Student: The target is a Fur family transcriptional regulator from Eubacteriales: MNNEDNILKAANLKTTKKRMIILSVLNNSDSPLTSEDILEQTSKEVNINLSTIYRALNALTDKGILLKQLSNDGKTYYQINNREHKHQLVCSLCNKIILVSCCPLKKFENDLCEETGFTITSHNLEFTGICPECAKKL

The starting nanobody is: QVQLVETGGGLVQPGGSLRLSCTASGFTIRKNVMTWYRQAPGKQRELVAVIFPKDDETNYTDSVRGRFTISRDNTKNMVYLQMNSLKPEDTAVYYCNVLFLSSWGQGTQVTVSS

The predicted pose of the binder on its target:
């Protein structure tokens, strides 16, 4: 709570209990969350509606505190923008998401920079497959 | 490997100035919220300054406002902290980090004493 309060103040965002709880939920999550996931988790602690969540998510994304990504399932996911370059591995049957914490493209990007002279600022790499639980049902 | 390396600390008299540098490797700082924190002996690490990716907007904790300036060079992938009018209470280890990242570099020691 104190770190979230300091960050909201630093971003010139009004510190409210609702905004601090939203940041805490996202900071403590092991995976990206939809706005509905965030509503479900924050509603355990505070009375909050979806419109308030969207306003907070938009403000935090505009400041670069969050990333938002449209996934192949058509849903928008949010996560803390903390430089850990994680790639999603998504089950196509149950939508289970695992974050891969080691980026396999680092050496390739370095080689590409040397070859082309480009400074590479981003890449997009996501995997879709079938999780072990769903594979057992096939 | 992702690293943040802080340099530029040292011993300085009250009223003096130092410029801290932070070199990032393994990621680019352009789209990240970059921060300086400090930790004095026996105290918790505290936010000192922040720079946001949108328009390089900056903010500071009240105790350093008007004396410290955070800046960055996206081309060199570096973050800076210019510290002016230094006071003994600014004595601490200073850390550069990405916002909400739980891993920390070694930091750079700043000591302000007569």
């Amino acid at each position: 709570m104190n770190n979230e309060d300091n960050i909201l103040k630093a971003a010139n965002l009004k510190t409210t209990k609702k905004r601090m709880i939203i940041l805490s939920v996202l900071n403590n999550s092991d995976s990206p969350l939809t706005s509905e996931d965030i509503l479900e988790q924050t509603s355990k602690e505070v009375n909050i509606n979806l419109s308030t969540i969207y306003r907070a998510l938009n403000a935090l994304t505009d400041k670069g505190i969050l990333l938002k990504q449209l996934s192949n399932d058509g849903k928008t996911y949010y996560q803390i923008n903390n430089r850990e370059h994680k790639h999603q591995l998504v089950c196509s049957l149950c939508n289970k998401i695992i974050l891969v914490s080691c980026c396999p493209l680092k050496k390739f990007e370095n080689d590409l920079c040397e070859e082309t002279g480009f400074t590479i600022t981003s890449h997009n790499l996501e995997f879709t497959g079938i999780c072990p639980e769903c594979a057992k049902k096939l | 490997q992702v690293q943040l390396v802080e340099t530029g600390g040292g011993l300085v008299q009250p009223g003096g100035s130092l410029r801290l540098s932070c070199t990032a490797s393994g990621f680019t700082i352009r789209k990240n919220v970059m921060t300086w924190y400090r930790q004095a002996p026996g105290k918790q690490r505290e936010l000192v300054a922040v720079i946001f990716p949108k328009d390089d907007e900056t903010n500071y904790t009240d105790s350093v406002r008007g004396r410290f300036t955070i800046s960055r060079d996206n081309t060199k992938n570096m973050v800076y902290l210019q510290m002016n009018s230094l006071k003994p209470e600014d004595t601490a280890v200073y850390y550069c980090n990405v916002l909400f990242l739980s891993s920390w570099g070694q930091g750079t020691q700043v000591t302000v004493s007569s």

All structures and binding effects here are computed predictions, not measurements. In the first round, what does F100V do?

Tutor: It is predicted to be severely damaging. In the binder's CDR3, F100 rests against a mostly hydrophobic patch formed by target I7, L23, N27, I65 and I80. With valine, no reliable bound arrangement emerges, perhaps because its short side chain cannot fill that space.

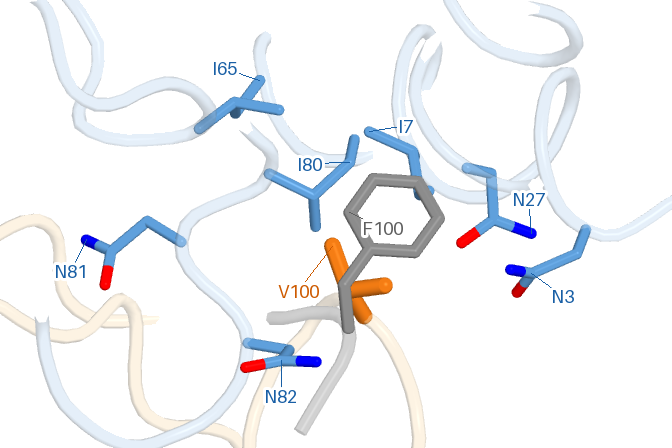
F100V, with the old side chain in gray, the new one in orange and target residues, including I7, I65 and I80, in blue. Here and below, any dashes link polar atoms that lie close in one sampled model; the discussion ignores those that don't recur across predictions.

Student: What about F100Y?

Tutor: Predicted binding is reduced. Tyrosine still touches target I7, L23, N27 and I80 but loses I65. Its added hydroxyl may sit poorly in this largely nonpolar patch. The starting design remains the baseline.

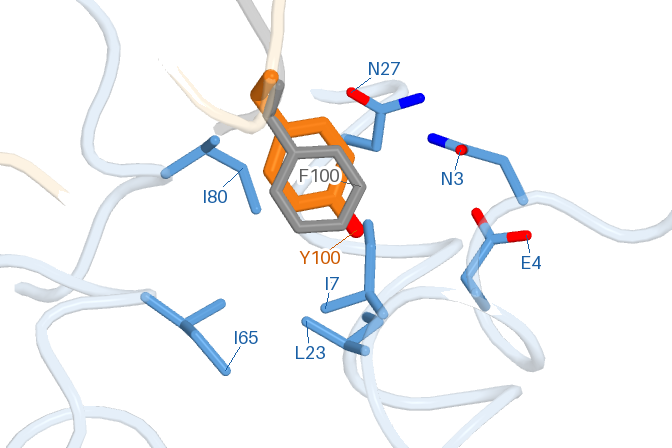
F100Y among target residues including I7, L23, N27, I65 and I80.

Student: How does V33L in CDR1 fare?

Tutor: Predicted affinity is much lower. Binder V33 fits against target G64 and I65, whereas the leucine variant cannot be placed with confidence. Glycine allows a close approach to the target's backbone, so there may be little room for anything longer.

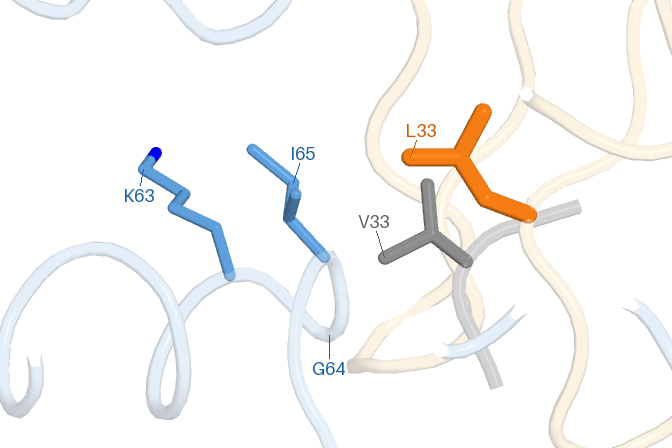
V33L beside target K63, G64 and I65.

Student: And T28I, in the same loop?

Tutor: That swap is predicted to be neutral. Threonine has no consistent partner in this baseline, and isoleucine reaches target K106. The added contact brings no evident gain, so the swap is not kept.

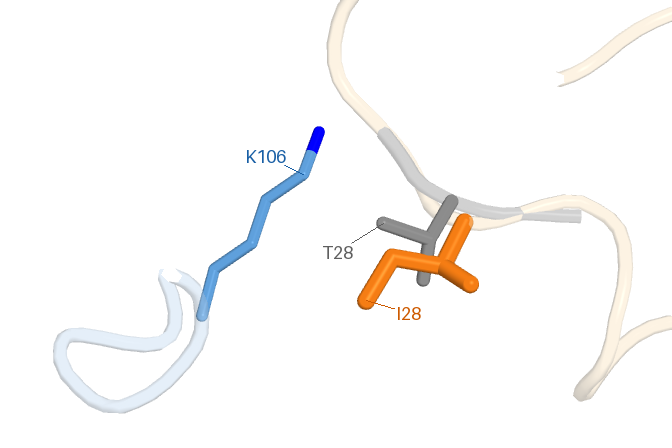
T28I near target K106, with the old binder laid onto the new pose.

Student: What happens with F100L?

Tutor: Predicted binding is improved. Leucine keeps target I7 and I80, gives up L23, N27 and I65, and gains a hydrogen bond from its own backbone to target N82. It may preserve enough hydrophobic contact while letting the loop settle into that bond. F100L enters the baseline.

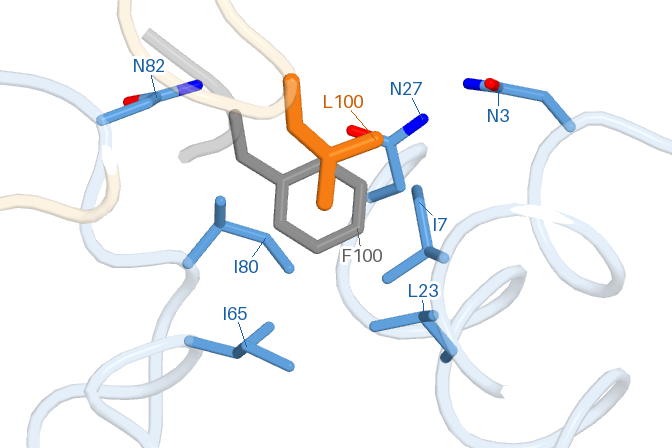
F100L with target residues including I7, I65, I80 and N82.

Student: What does N59Y in CDR2 do to that baseline?

Tutor: It is predicted to be tolerated, with no clear gain. Binder N59 touches target A10 and hydrogen-bonds to its backbone and to target N12. Tyrosine instead lies against target K9 and A10, and binder E57 also loses its bond to N12. The ring's packing may offset the lost hydrogen bonds. N59 stays.

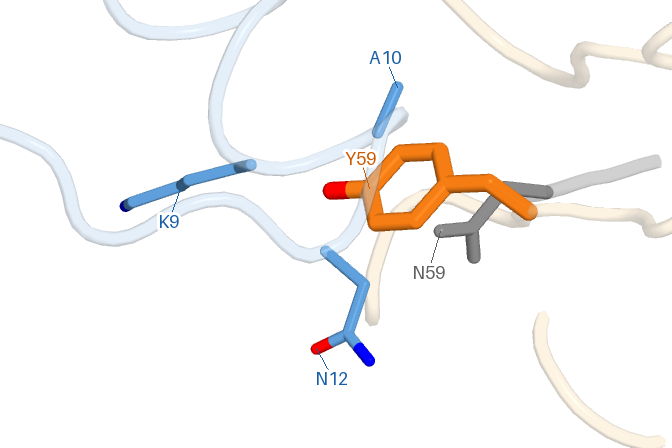
N59Y beside target K9, A10 and N12.

Student: How does the round with V33Q go?

Tutor: It is predicted to be strongly deleterious. Valine's fit against target G64 and I65 gives way to no dependable complex. Glutamine is polar and, like leucine, longer than valine, so crowding could explain both results.

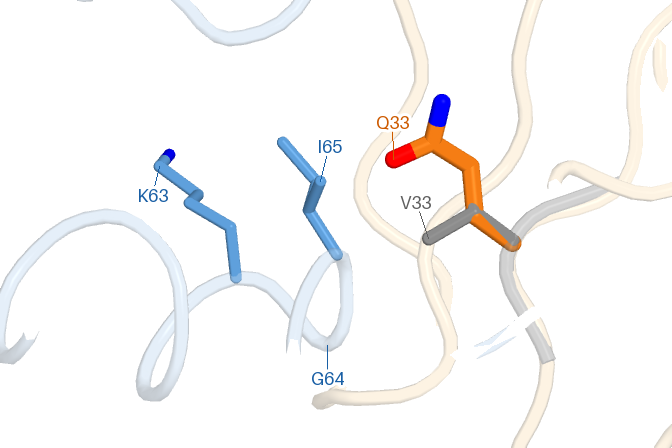
V33Q near target K63, G64 and I65, with the variant laid onto the earlier design's pose.

Student: And N59R?

Tutor: It is predicted to diminish binding sharply. Asparagine bonds to target A10 and N12, but the arginine variant has no convincing placement. Since tyrosine is tolerated, size alone is an unlikely cause. A positive charge near target K9 may be the trouble.

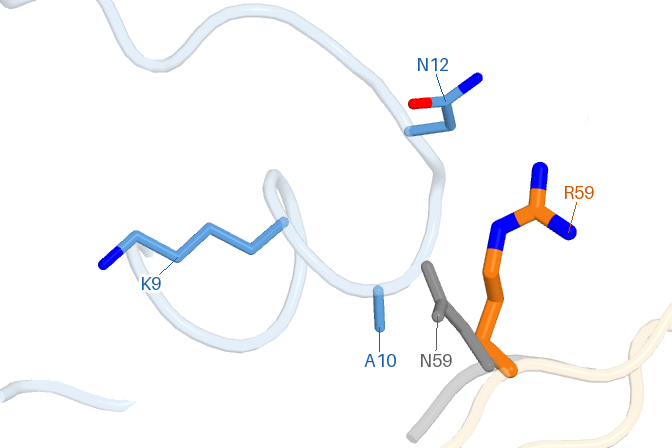
N59R alongside target K9, A10 and N12.

Student: What comes of G26Y in CDR1?

Tutor: Predicted binding is essentially unchanged. Glycine only grazes target E84, and tyrosine finds no lasting partner, so its ring seems to add nothing to the interface. The baseline keeps G26.

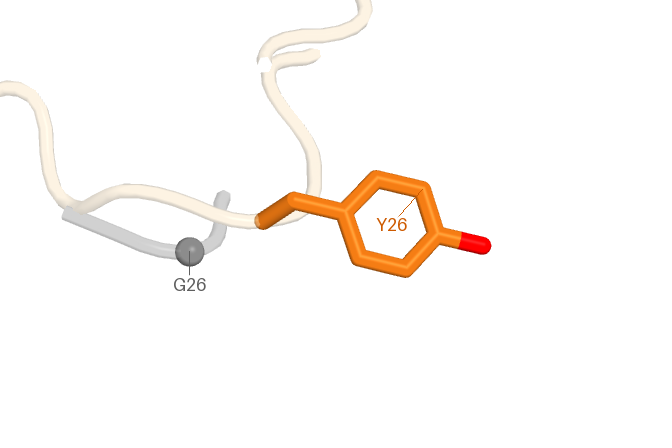
G26Y, with no target residue close enough to be drawn.

Student: What about L100I?

Tutor: Predicted affinity is far lower. Leucine touches target I7 and I80 and bonds through its backbone to N82, while the isoleucine variant yields no trustworthy complex. The two are equal in size, which points to shape: isoleucine, like valine, branches next to the backbone and may hinder the loop's fit.

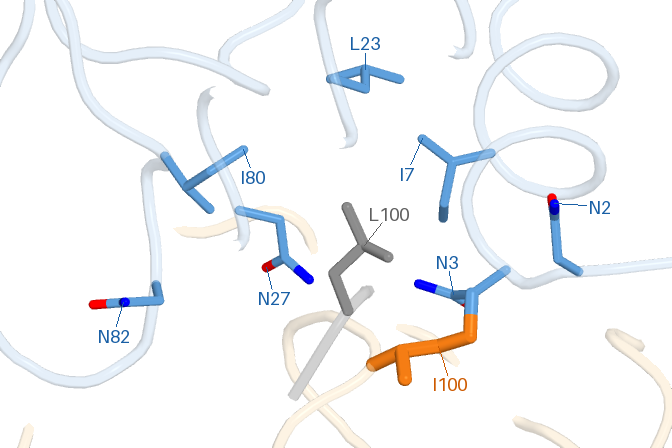
L100I among target residues including I7, I80 and N82.

Student: How does V50Y in CDR2 turn out?

Tutor: It is predicted to be highly damaging. Valine just brushes target A10, and with tyrosine the binder has no reliable position. A bulky ring may push against the target helix that carries A10.

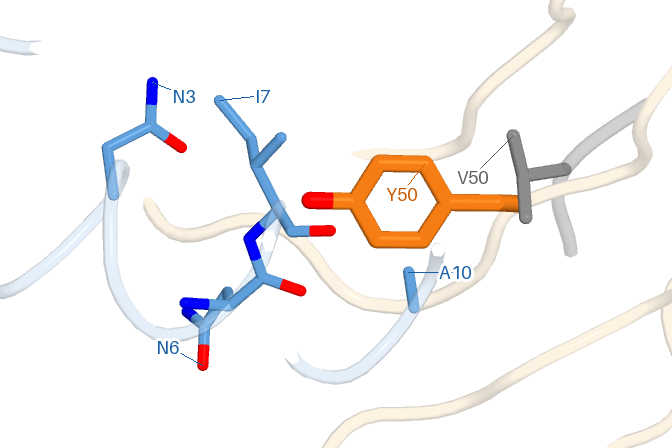
V50Y beside target N3, N6, I7 and A10.

Student: And P53L, also in CDR2?

Tutor: Predicted binding is reduced. Proline sits against target G64, and leucine touches both K63 and G64, while binder V2 gains target R83. However, binder V33 loses target I65, and binder K54 loses its packing and salt bridge with target D62. Proline's rigidity may hold the loop in a shape that supports those contacts.

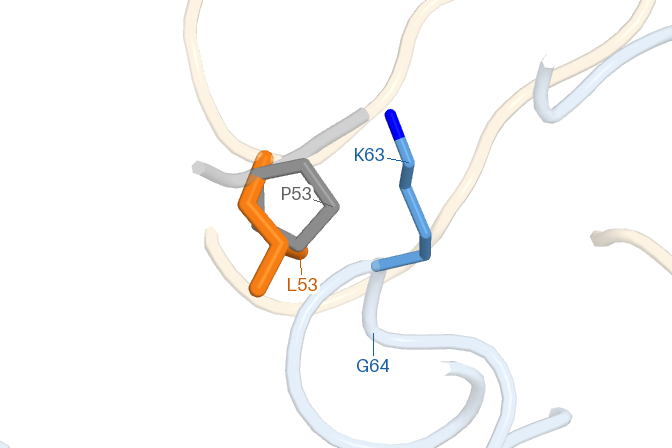
P53L next to target K63 and G64.

Student: What does L100G do?

Tutor: It is predicted to diminish binding greatly. Glycine removes the side chain that meets target I7 and I80, and no credible complex remains. Lost hydrophobic contact and a looser loop could both contribute.

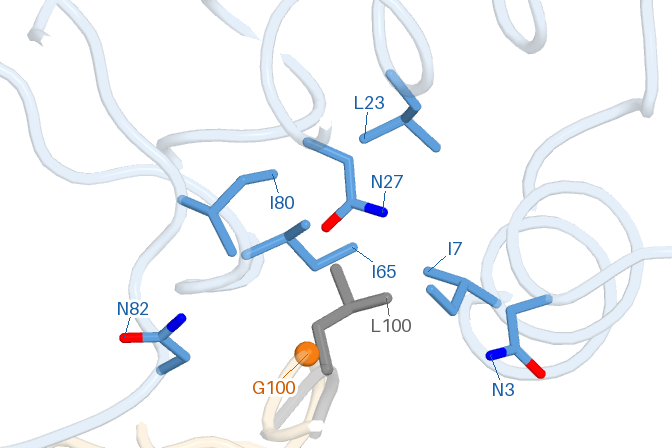
L100G with target residues including I7, I80 and N82.

Student: How about K31I in CDR1?

Tutor: This swap is predicted to be neutral. Isoleucine retains the hydrogen bond from its backbone to target N81 but lacks lysine's bond to the backbone of target T121. Binder V2 and L101 gain contact with target R83. The backbone may matter more than the side chain here, or the changes may cancel. K31 stays.

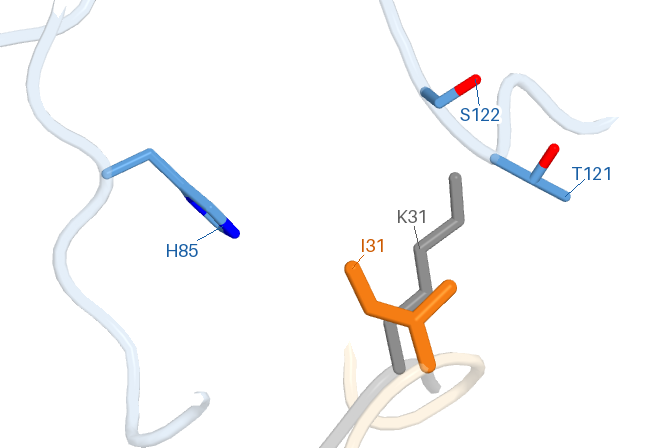
K31I near target H85, T121 and S122.

Student: What is the outcome for F27Q?

Tutor: It is predicted to boost binding. In CDR1, phenylalanine only skims target E84, whereas glutamine lies against target R83 and E84 and hydrogen-bonds to the E84 backbone. Binder N32 also gains bonds to the backbone and side chain of target N81, although binder K54 loses its packing against target D62. An amide seems to suit this polar target loop better than a nonpolar ring does. The baseline is now F27Q/F100L.

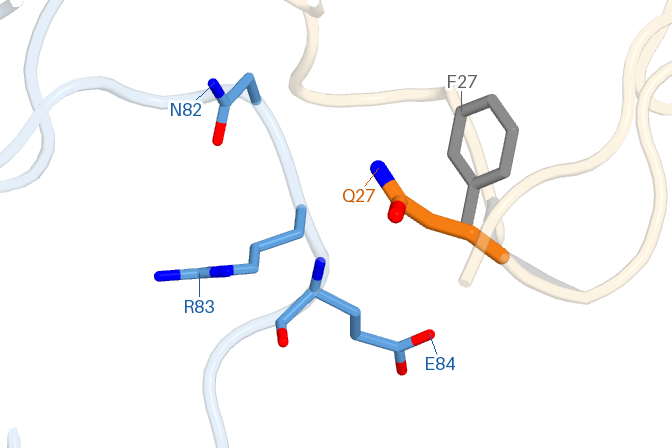
F27Q beside target N82, R83 and E84, with the old binder laid onto the new pose.

Student: And L100S on that baseline?

Tutor: Predicted affinity is much lower. Leucine here contacts target I7, N27 and I80 and bonds through its backbone to N82. Serine makes only glancing contact with target N3, I7, I80 and N82, and the binder shifts. Its L47 and V50 meet target A10, but its F52, P53 and E57 lose target I65, G64 and N12, respectively. A small polar side chain apparently cannot anchor CDR3.

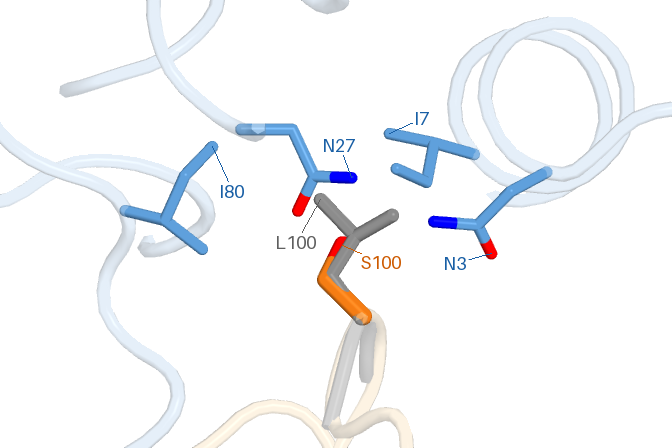
L100S near target N3, I7, N27 and I80, with the old binder laid onto the new pose.

Student: What happens in the round with V33W?

Tutor: It is predicted to be severely deleterious. Tryptophan keeps target G64 and I65, adds I7, A10 and A11, and bonds to the K63 backbone. Binder L99 also gains target I80 and N82, and binder L100 gains target N3. Yet binder F52 loses target K63 and I65, and binder P53 loses G64. The large ring appears to displace CDR2, at a cost the new contacts do not repay.

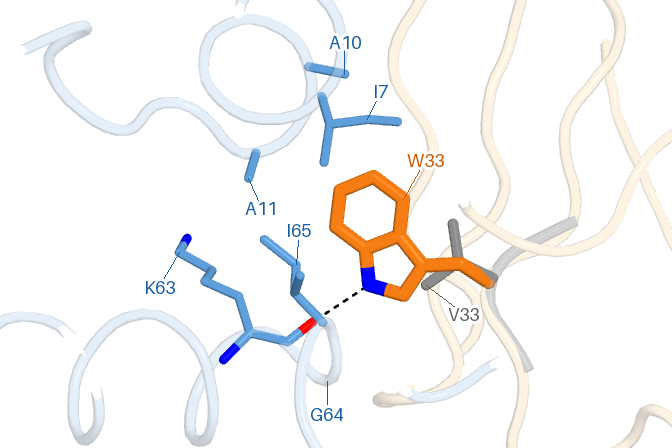
V33W among target I7, A10, A11, K63, G64 and I65.

Student: How does G26E fare?

Tutor: Predicted binding is reduced. Glycine lightly touches target E84, and glutamate makes no stable contact. Binder Q27 loses target R83, and binder N32 loses its bonds to target N81. Tyrosine is tolerated here on the earlier baseline, so the cause may be negative charge near target E84, or a loop that is more sensitive with Q27 present.

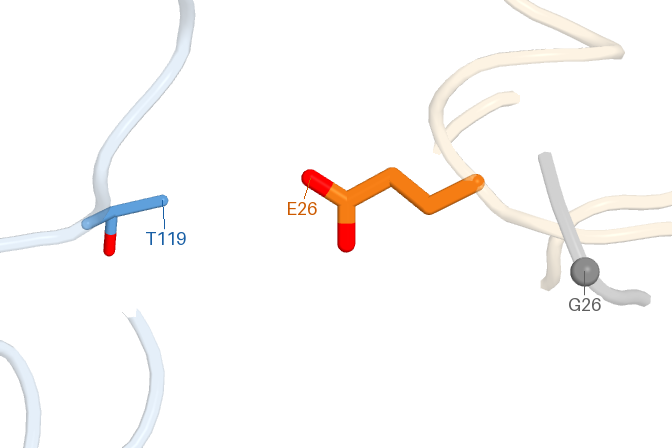
G26E near target T119, with the old binder laid onto the new pose.

Student: Which design is best overall?

Tutor: F27Q/F100L. Its predicted binding is greatly improved over the start, though the modelled interface is only moderately confident. Its sequence is: QVQLVETGGGLVQPGGSLRLSCTASGQTIRKNVMTWYRQAPGKQRELVAVIFPKDDETNYTDSVRGRFTISRDNTKNMVYLQMNSLKPEDTAVYYCNVLLLSSWGQGTQVTVSS

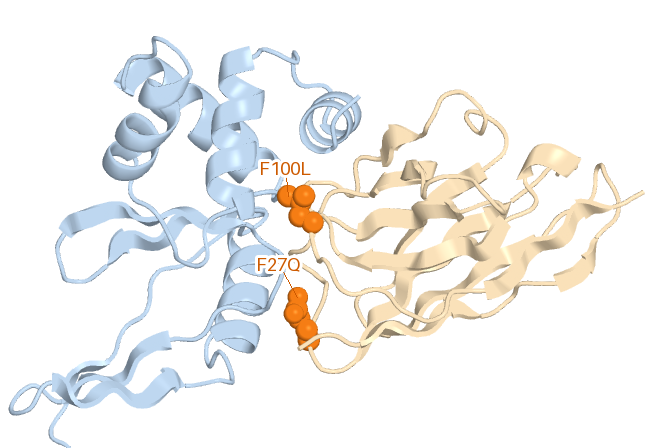
The final complex, with the target in pale blue, the binder in pale orange and the side chains changed by F27Q/F100L as orange spheres.

Student: So what does this target want from a binder?

Tutor: The predictions favor a closely fitted hydrophobic center with polar contacts around it. At binder position 100, leucine does best against target I7 and I80 while its backbone bonds to N82. Binder L99 covers target I7 and I65. A compact valine at binder 33 and proline at 53 suit the surface around target G64, with the ring of binder F52 against target A10, A11, K63 and I65.

Around that center, the predictions favor amides at binder 27 and 32 for the target loop from N81 to E84. Binder N59 bonds to target A10 and N12, though tyrosine is tolerated there, and binder K54 and E57 form salt bridges with target D62 and K63. The roles of binder N32, F52, K54, E57 and L99 rest on modelled contacts alone, since no swap tests them.

The predictions disfavor small, polar or beta-branched residues at binder 100, larger ones at 33, a bulky ring at 50, leucine at 53, arginine at 59 and glutamate at 26. They favor new contacts that leave the central fit intact.